Reading the interface of a minibinder against a Bacteroidales DNA alkylation repair protein

The starting design is a 70-residue helical minibinder that rests its first and third helices on a DNA alkylation repair protein from Bacteroidales. Every structure and binding effect described here is computed, and none is measured.

Target sequence: MTTSENIKEIKHSFLAFRNGIVSDTLRKAGMPYGIIFGLQLPQLAEIARRYDKSVGLADTLWNDTNVRESRLLACYLYPAEEIDYEKAHSLATSVLTVEEADILSFRLLRYLPFATRLADDLLGNDNNLYSYCGKALYRNLA

Starting binder: ESEAEKIIKALKPIFEKMIEKYAKLGYKNPEKFEKLKKKARKKFKKAKSPEKALEAYFFFELEFEKYLEQ

The two are predicted to dock like this:
């Protein structure tokens, strides 16, 4: 199936699993997304298992910066063996929330052969969110 | 009651429901789950801002997910 067809199915799944109470609560608590479906991580993992990992699909979801669940699902769908240092650093320095940093580090970054080097680099970053991503990555390497 | 306090109060029930859902998904080591649950509740109780409460919510959301995948 094409990336466009997969995105349509994925968005339908977000709608089917939505939780309005969680969505409203997270939005009021200051989450930066315009759209929050309110899915929990087991539901995201279930959706992710339906698709082969693909940089194209994952990038499309990652670039959907207005939708919480798109951002989180992308973390499950990057094929680690195709991610070089420059790409990994770009992903880590474009996280929007601590939740994204935690999931990105656990679902992708810890598997990279240069994960320790990346974590060292991120810890030195002046941006608190990116240095948090380095801390989260180290927690996953222990 | 401040807006921050209202937000933290709203986060509490969704946090507790999340814990309950993970408890129902089955686990191999109930003692480890109980320790994680107590740690999560303690961290959330100490949160004095919506940002800290969210941090606790998301951190333990992932810790519970990691526990299920053991």
């Amino acid at each position: 199936m094409t990336t466009s067809e997969n995105i349509k199915e994925i968005k339908h799944s977000f709608l089917a699993f939505r939780n309005g109470i969680v969505s409203d609560t997270l939005r009021k608590a200051g989450m930066p997304y315009g759209i929050i479906f309110g899915l929990q991580l087991p539901q995201l993992a279930e959706i992710a298992r339906r698709y082969d990992k693909s940089v194209g699909l994952a990038d499309t979801l990652w670039n959907d910066t207005n939708v919480r669940e798109s951002r989180l699902l992308a973390c499950y769908l990057y094929p680690a063996e195709e991610i070089d240092y420059e790409k990994a650093h770009s992903l880590a320095t474009s996280v929007l929330t601590v939740e994204e940093a935690d999931i990105l580090s656990f679902r992708l970054l810890r598997y990279l052969p240069f994960a320790t080097r990346l974590a060292d680099d991120l810890l030195g970053n002046d941006n608190n969110l990116y240095s948090y991503c380095g801390k989260a990555l180290y927690r996953n390497l222990a | 009651e401040s807006e921050a306090e209202k937000i933290i109060k709203a986060l509490k029930p969704i946090f507790e429901k999340m814990i309950e859902k993970y408890a129902k998904l089955g686990y191999k080591n109930p003692e480890k789950f109980e320790k994680l649950k107590k740690k999560a509740r303690k961290k959330f109780k100490k949160a004095k801002s919506p940002e800290k409460a969210l941090e606790a919510y998301f951190f333990f959301e992932l810790e519970f997910e990691k526990y299920l995948e053991q």

On the binder's first helix, Ile7, Leu11 and Ile14 cover the target's Val22, Thr25 and Ala29, while Lys21 and Tyr22 reach the target's Gln40 and Pro42. On the third helix, Phe58 sits against the target's Leu26 and Met31, and Leu62 against its Leu41 and Phe106. Binder Glu61 forms a salt bridge with target Arg68, and binder Glu65 and Glu69 both pair with target Arg107. Each round makes substitutions in the incumbent, meaning the best binder design so far.

Round 1. Think of Tyr22 to Asn, Lys66 to Trp and Glu69 to Tyr as a large predicted downgrade to binding. Asn22 gives up the contact with target Pro42. Trp66 lies against target Phe106 and Arg110 but drops the hydrogen bond to Asn140, and Tyr69 only grazes target Arg107 where there was a salt bridge. Binder Glu61 also loses its bridge. The added aromatic surface apparently cannot pay for these losses.

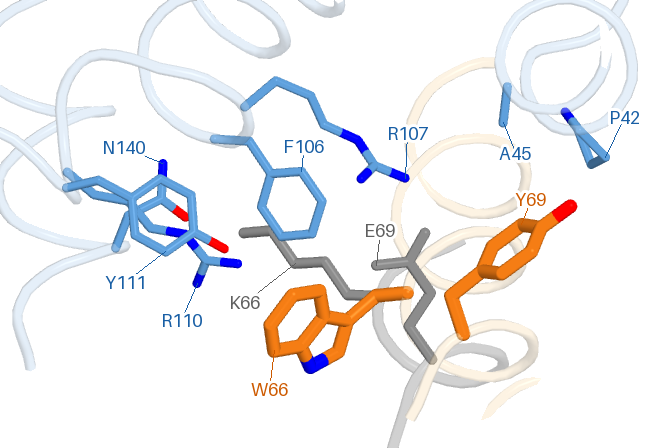
Lys66 to Trp and Glu69 to Tyr near target Phe106, Arg107 and Arg110, with old side chains gray, new ones orange and target residues blue. Each close-up shows one of several predicted models, with close polar atoms joined by dashes; a bond that most other predictions lack is treated as absent in the text.

Round 2. If Tyr22 to Lys and Glu69 to Lys go ahead, the incumbent is predicted to remain the better binder by far. The variant has no reliable docked arrangement, so its contacts are unknown. Putting a positive charge where Glu69 paired with target Arg107 is a plausible cause, though the ring against target Pro42 goes at the same time.

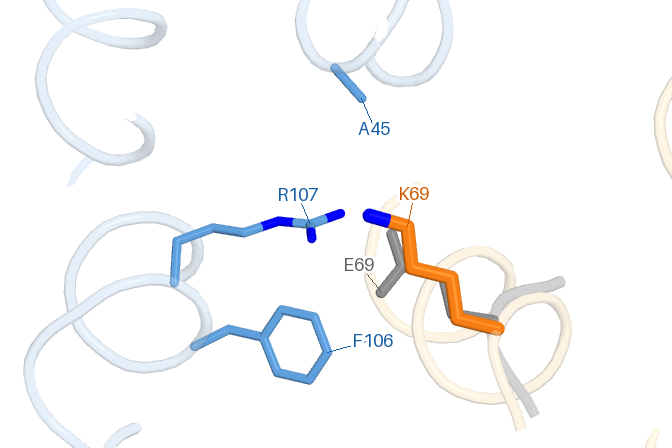
Glu69 to Lys beside target Ala45, Phe106 and Arg107.

Round 3. Here's the takeaway for Ile7 to Thr, Leu25 to Val and Glu69 to Asp: predicted binding deteriorates. The binder shifts, Thr7 meets target Thr25 instead of Ala29, and Val25 loses a faint contact with target Pro42. Asp69 bridges to both Arg107 and Arg110 on the target, while binder Glu61 lets go of target Arg68. An extra salt bridge in one spot does not guarantee a better interface.

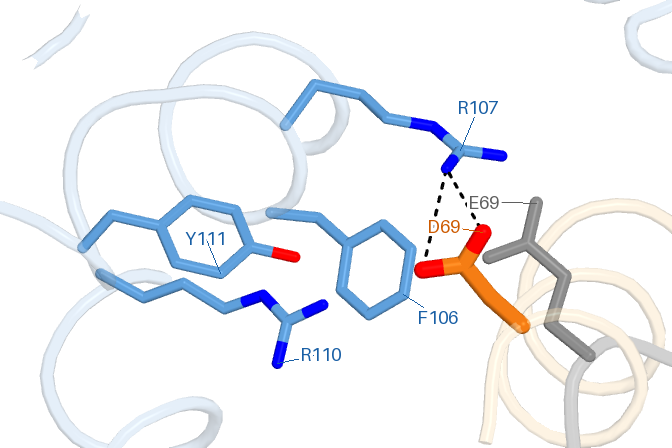
Glu69 to Asp among target Phe106, Arg107, Arg110 and Tyr111.

Round 4. Glu55 to Leu in the binder: likely a poorer binder than the incumbent, by prediction. Glu55 only brushes target Val98, and leucine settles against it, a sensible hydrophobic match. However, the bridge from binder Glu61 to target Arg68 disappears, so the local gain may come at a cost elsewhere.

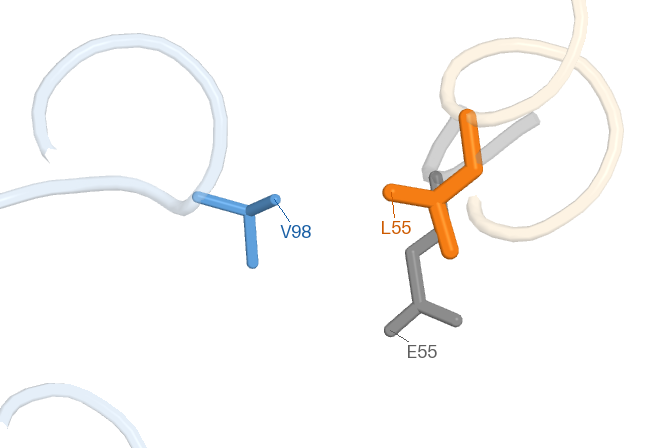
Glu55 to Leu next to target Val98.

Round 5. As far as binding the target goes, combining Ile7 to Phe, Phe59 to Tyr and Glu65 to Asp is predicted to be very detrimental. No dependable complex emerges. The original side chains touch the target at Ala29, Arg139 and the Leu41/Arg107 pair, respectively. More bulk at position 7 or less reach at 65 could be responsible, but the effects cannot be separated.

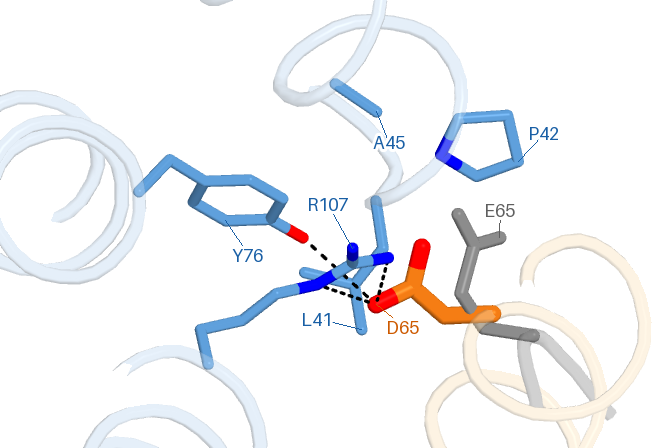
Glu65 to Asp near target Leu41, Tyr76 and Arg107.

Round 6. Think of Tyr22 to Met with Glu61 to Phe as a steep downgrade in modelled binding. The binder's placement is again uncertain. Glu61 sits among the target's Leu41, Arg68 and Glu99, a largely charged setting that probably suits a bulky nonpolar ring badly. Losing the tyrosine against target Pro42 may contribute.

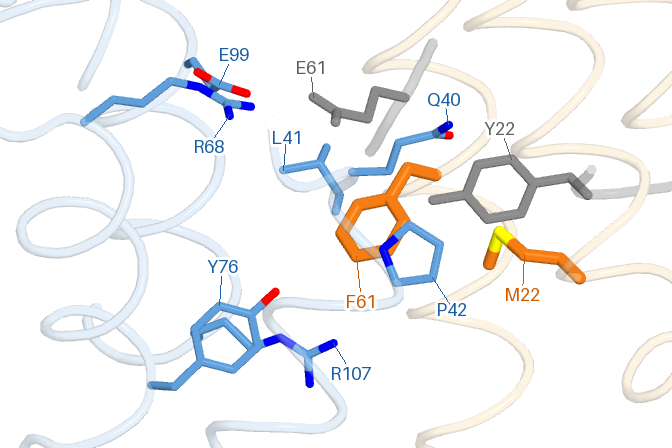
Glu61 to Phe and Tyr22 to Met around target Gln40, Leu41, Pro42, Arg68 and Glu99.

Round 7. If Tyr22 to Lys and Glu61 to Asp go ahead, the incumbent is predicted to be outperformed. Lys22 trades packing on target Pro42 for a hydrogen bond to Gln40. Asp61 gives up the bridge to target Arg68 and stays near the like-charged Glu99, but it nestles against target Gln40 and Leu41 and hydrogen bonds to the Leu41 backbone. Binder Met18 also reaches Gln40, while binder Lys66 loses its bond to target Asn140. A closer polar fit to this target loop seems to outweigh the losses, and both substitutions carry forward. With Lys22 tolerated here, Lys69 becomes the likelier problem in round 2.

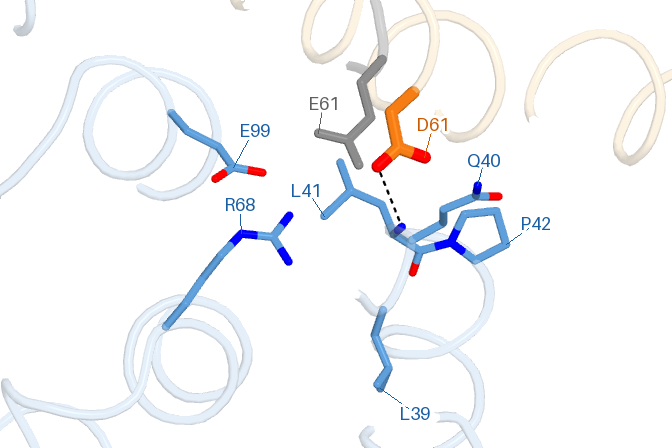
Glu61 to Asp near target Gln40, Leu41, Arg68 and Glu99.

Round 8. Here's the takeaway for Gln70 to Lys: computed binding weakens. Neither side chain makes a lasting contact with the target, and the only other change is that binder Leu54 now touches target Met31. The contacts do not explain this result.

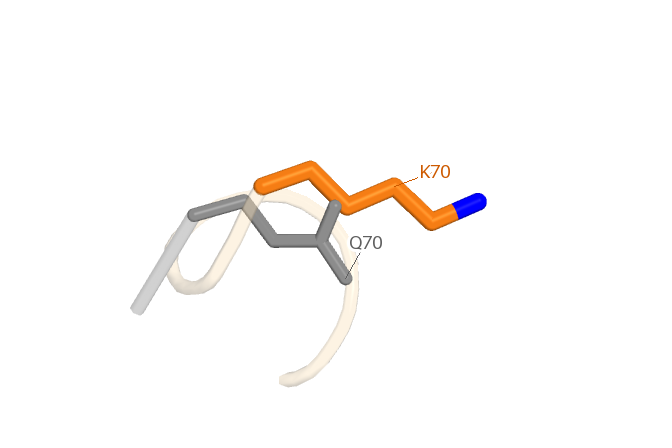
Gln70 to Lys, with no target residue near enough to draw.

Round 9. Ile7 to Met in the binder: predicted to be a much poorer binder than the incumbent. Ile7 rests on target Lys28 and Ala29, and with methionine there is no trustworthy docking at all. Since this substitution comes alone, hydrophobicity appears insufficient here. A long, flexible chain may fit the spot less well than a compact, branched one.

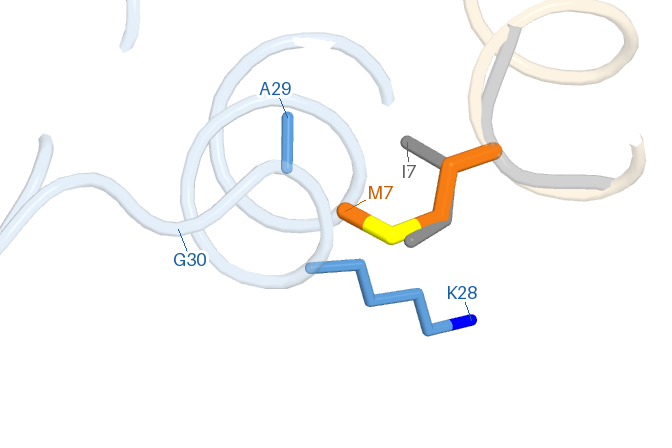
Ile7 to Met, laid onto the earlier design's pose, near target Lys28, Ala29 and Gly30.

Round 10. As far as binding goes, Ile14 to Asp with Glu69 to Ala is expected to be severely detrimental. The complex cannot be modelled with confidence. Aspartate puts a charge where isoleucine covers target Val22 and Thr25, and alanine cannot form the salt bridge with target Arg107. Either could do the damage.

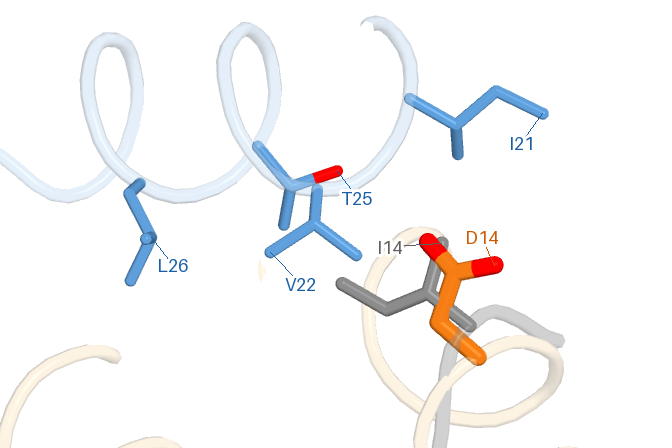
Ile14 to Asp facing target Ile21, Val22, Thr25 and Leu26.

Round 11. Think of Lys22 to His and Asp61 to Glu as a major downgrade to predicted binding. His22 touches target Gln40 and Pro42 but lacks the lysine's hydrogen bond. Glu61 makes the same contacts as Asp61, including the bond to the target's Leu41 backbone, and some packing is gained elsewhere. The missing bond to Gln40 is the visible suspect, although the longer acid could also fit less comfortably.

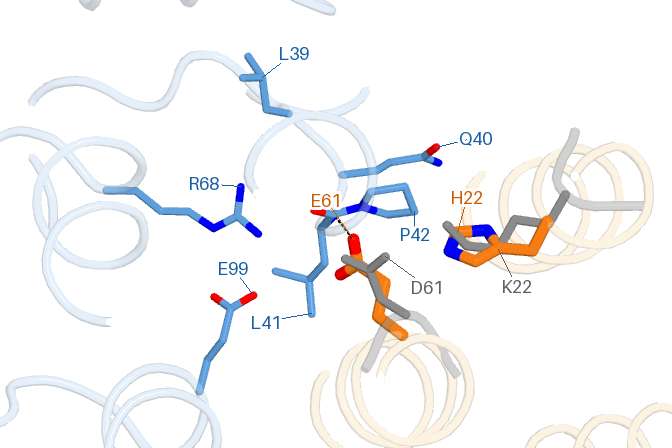
Asp61 to Glu and Lys22 to His around target Gln40, Leu41 and Pro42.

Round 12. If Ile14 to Tyr, Lys22 to Met and Asp61 to Ser go ahead, the incumbent should stay far ahead in predicted binding. The variant finds no convincing position on the target. Tyrosine may be too large against target Val22 and Thr25, methionine cannot replace the hydrogen bond to target Gln40, and serine removes the carboxylate that holds the target's Leu41 backbone.

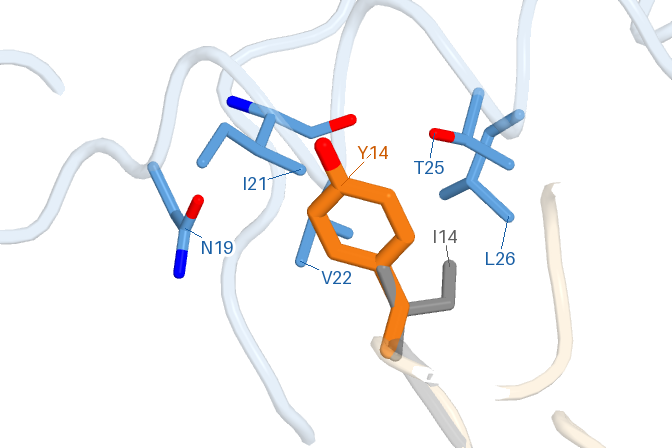
Ile14 to Tyr, laid onto the earlier design's pose, near target Ile21, Val22, Thr25 and Leu26.

Round 13. Here's the takeaway for Glu3 to Lys and Glu69 to Asp: predicted binding holds about steady. Position 3 stays clear of the target, Asp69 keeps the bridge to target Arg107, and binder Lys66 regains its bond to target Asn140. Charge seems to matter more than length at position 69. With no clear gain, the incumbent stays.

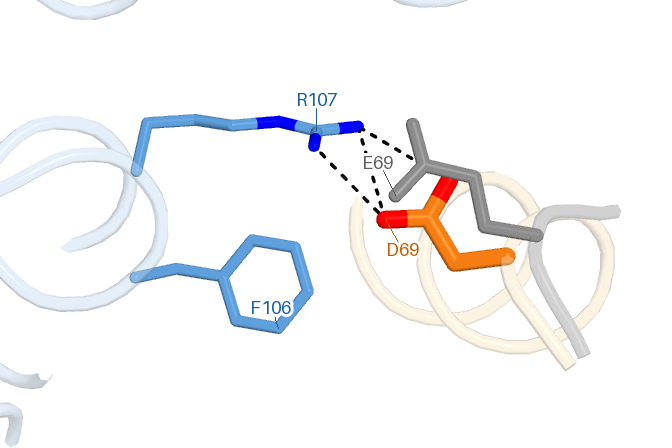
Glu69 to Asp beside target Phe106 and Arg107.

Round 14. Ala10 to Ser and Met18 to Leu in the binder: likely far poorer than the incumbent in computed binding. Ser10 skims target Thr25 just as alanine does, and Leu18 lies against target Gln40 just as methionine does. Serine's weaker helix preference or leucine's branching might matter, but the contacts show no cause.

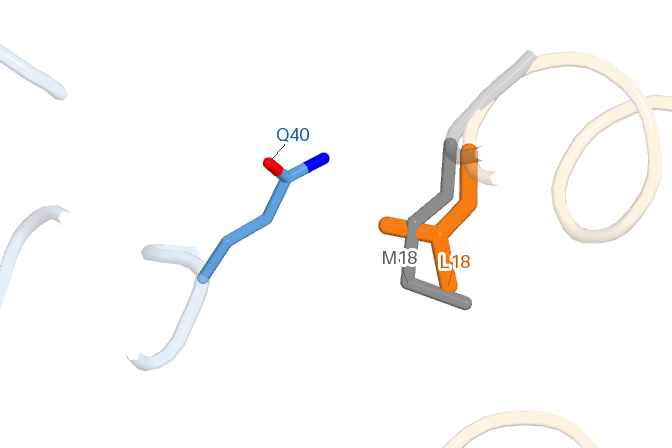
Met18 to Leu next to target Gln40.

Round 15. As far as modelled binding goes, the combination of Ile7 to Val, Ile14 to Lys and Glu69 to Leu is highly detrimental. No credible complex results. It trims the side chain on target Lys28 and Ala29, places a charge on the target's Val22 patch, and removes the acid facing target Arg107. Blame cannot be assigned to any one of them.

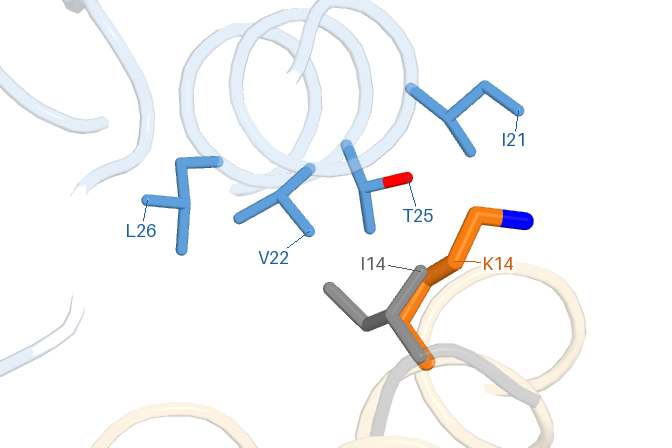
Ile14 to Lys facing target Ile21, Val22, Thr25 and Leu26.

Round 16. Think of Asp61 to Ser as a large downgrade to expected binding. Serine still touches target Leu41 but loses both the backbone hydrogen bond and the contact with target Gln40. Binder Met18 leaves Gln40 too, and a restored bond from binder Lys66 to target Asn140 does not compensate. This isolates position 61 and suggests that the aspartate's grip on the loop is worth any repulsion from target Glu99.

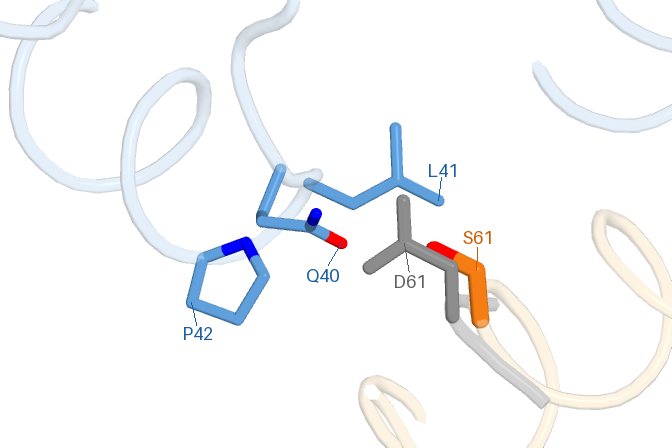
Asp61 to Ser near target Gln40, Leu41 and Pro42.

Round 17. If Met18 to Gln goes ahead, the incumbent is predicted to be beaten as a binder. Glutamine touches target Gln40 more lightly than methionine does. Elsewhere, binder Phe64 gains target Pro42 and binder Ile7 loses target Lys28. A polar amide may suit this polar neighbourhood better, though no new hydrogen bond appears to support that idea. Gln18 carries forward.

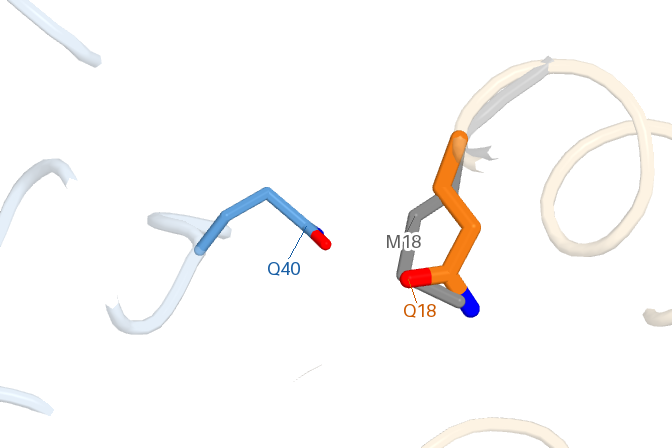
Met18 to Gln next to target Gln40.

Round 18. Here's the takeaway for Ile7 to Thr, Glu65 to Gln and Glu69 to Asp: binding is predicted to decline. Thr7 keeps target Ala29, and Asp69 keeps target Arg107. In the incumbent, Glu65 hydrogen bonds to target Tyr76 and bridges to Arg107, whereas Gln65 retains only the packing on target Leu41. Those lost polar links are a reasonable explanation, though a more polar residue at position 7 may also cost something.

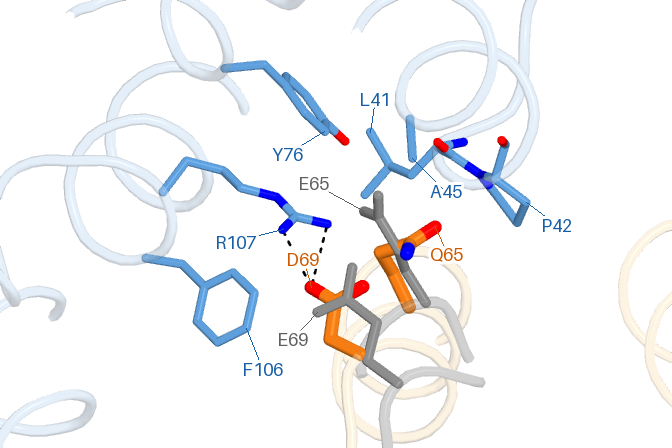
Glu65 to Gln and Glu69 to Asp near target Leu41, Tyr76, Phe106 and Arg107.

Round 19. Pro13 to Lys, Lys21 to Glu and Glu65 to Ser in the binder: likely a better binder than the incumbent, according to the prediction. Lys13 and Glu21 make no lasting target contact, so the old lysine's faint touch on target Asn19 goes. Ser65 gives up target Tyr76 and the salt bridge, but it hydrogen bonds to target Arg107 and fits against both Leu41 and Pro42. Binder Ile7, Ile14 and Gln18 gain packing on target Lys28, Ile21 and Gln40, respectively, while binder Tyr57 loses a bond to Gln40. Serine may allow a closer approach, and removing proline may steady the first helix, but neither is tested alone. All three carry forward.

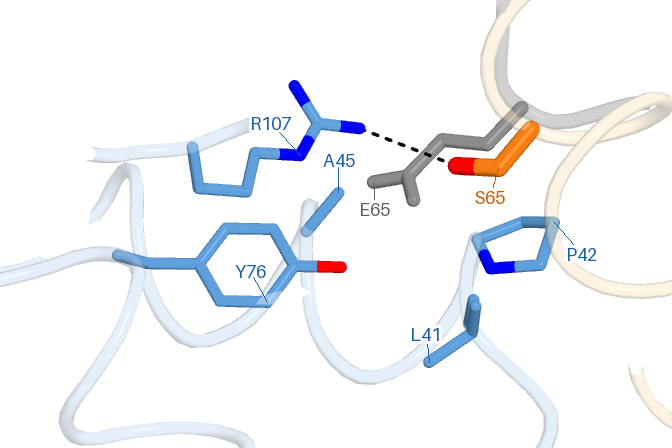
Glu65 to Ser among target Leu41, Pro42, Tyr76 and Arg107.

The round 19 design is the best overall, with a confidently modelled interface and far better predicted binding than the start. Its new residues are Lys13, Gln18, Glu21, Lys22, Asp61 and Ser65.

Final binder: ESEAEKIIKALKKIFEKQIEEKAKLGYKNPEKFEKLKKKARKKFKKAKSPEKALEAYFFFDLEFSKYLEQ

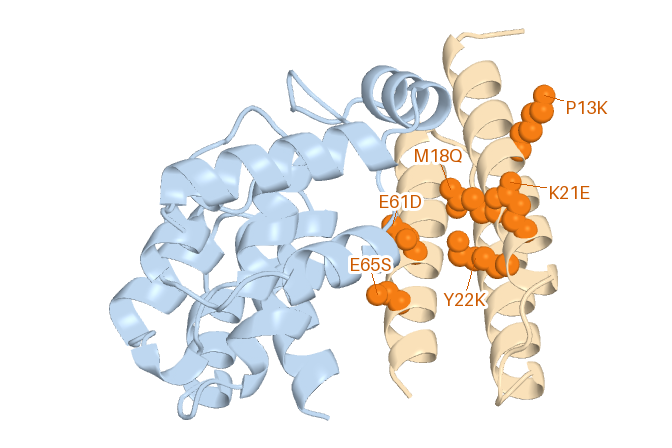
The final complex, with the target pale blue, the binder pale orange and side chains that differ from the start shown as orange spheres.

So what does this target want? Along its helix from Ile21 to Ala29 and the adjoining Met31, the predictions favor hydrophobic cover from binder Ile7, Leu11, Ile14, Leu54, Tyr57 and Phe58. They favor keeping both isoleucines: methionine alone at 7 loses the docking, and so does every combination with a charged or aromatic residue at 14.

At the target's Gln40 and Leu41, the predictions favor polar partners: binder Asp61 on the backbone, Lys22 bonded to Gln40, and Gln18 alongside. Binder Leu62, Phe64 and Leu68 supply packing around target Leu41 and Pro42. At target Arg107, they favor an acid at binder position 69, either Glu or Asp, and the best design adds a small hydrogen-bonding serine at 65.

The predictions argue against serine at binder position 61 and leucine at 55, each tested alone, and against losing the negative charge at 69, although that is only tested in combinations. They also give no reason to chase extra contacts for their own sake, since several variants gain packing or a salt bridge and are still predicted to bind less well.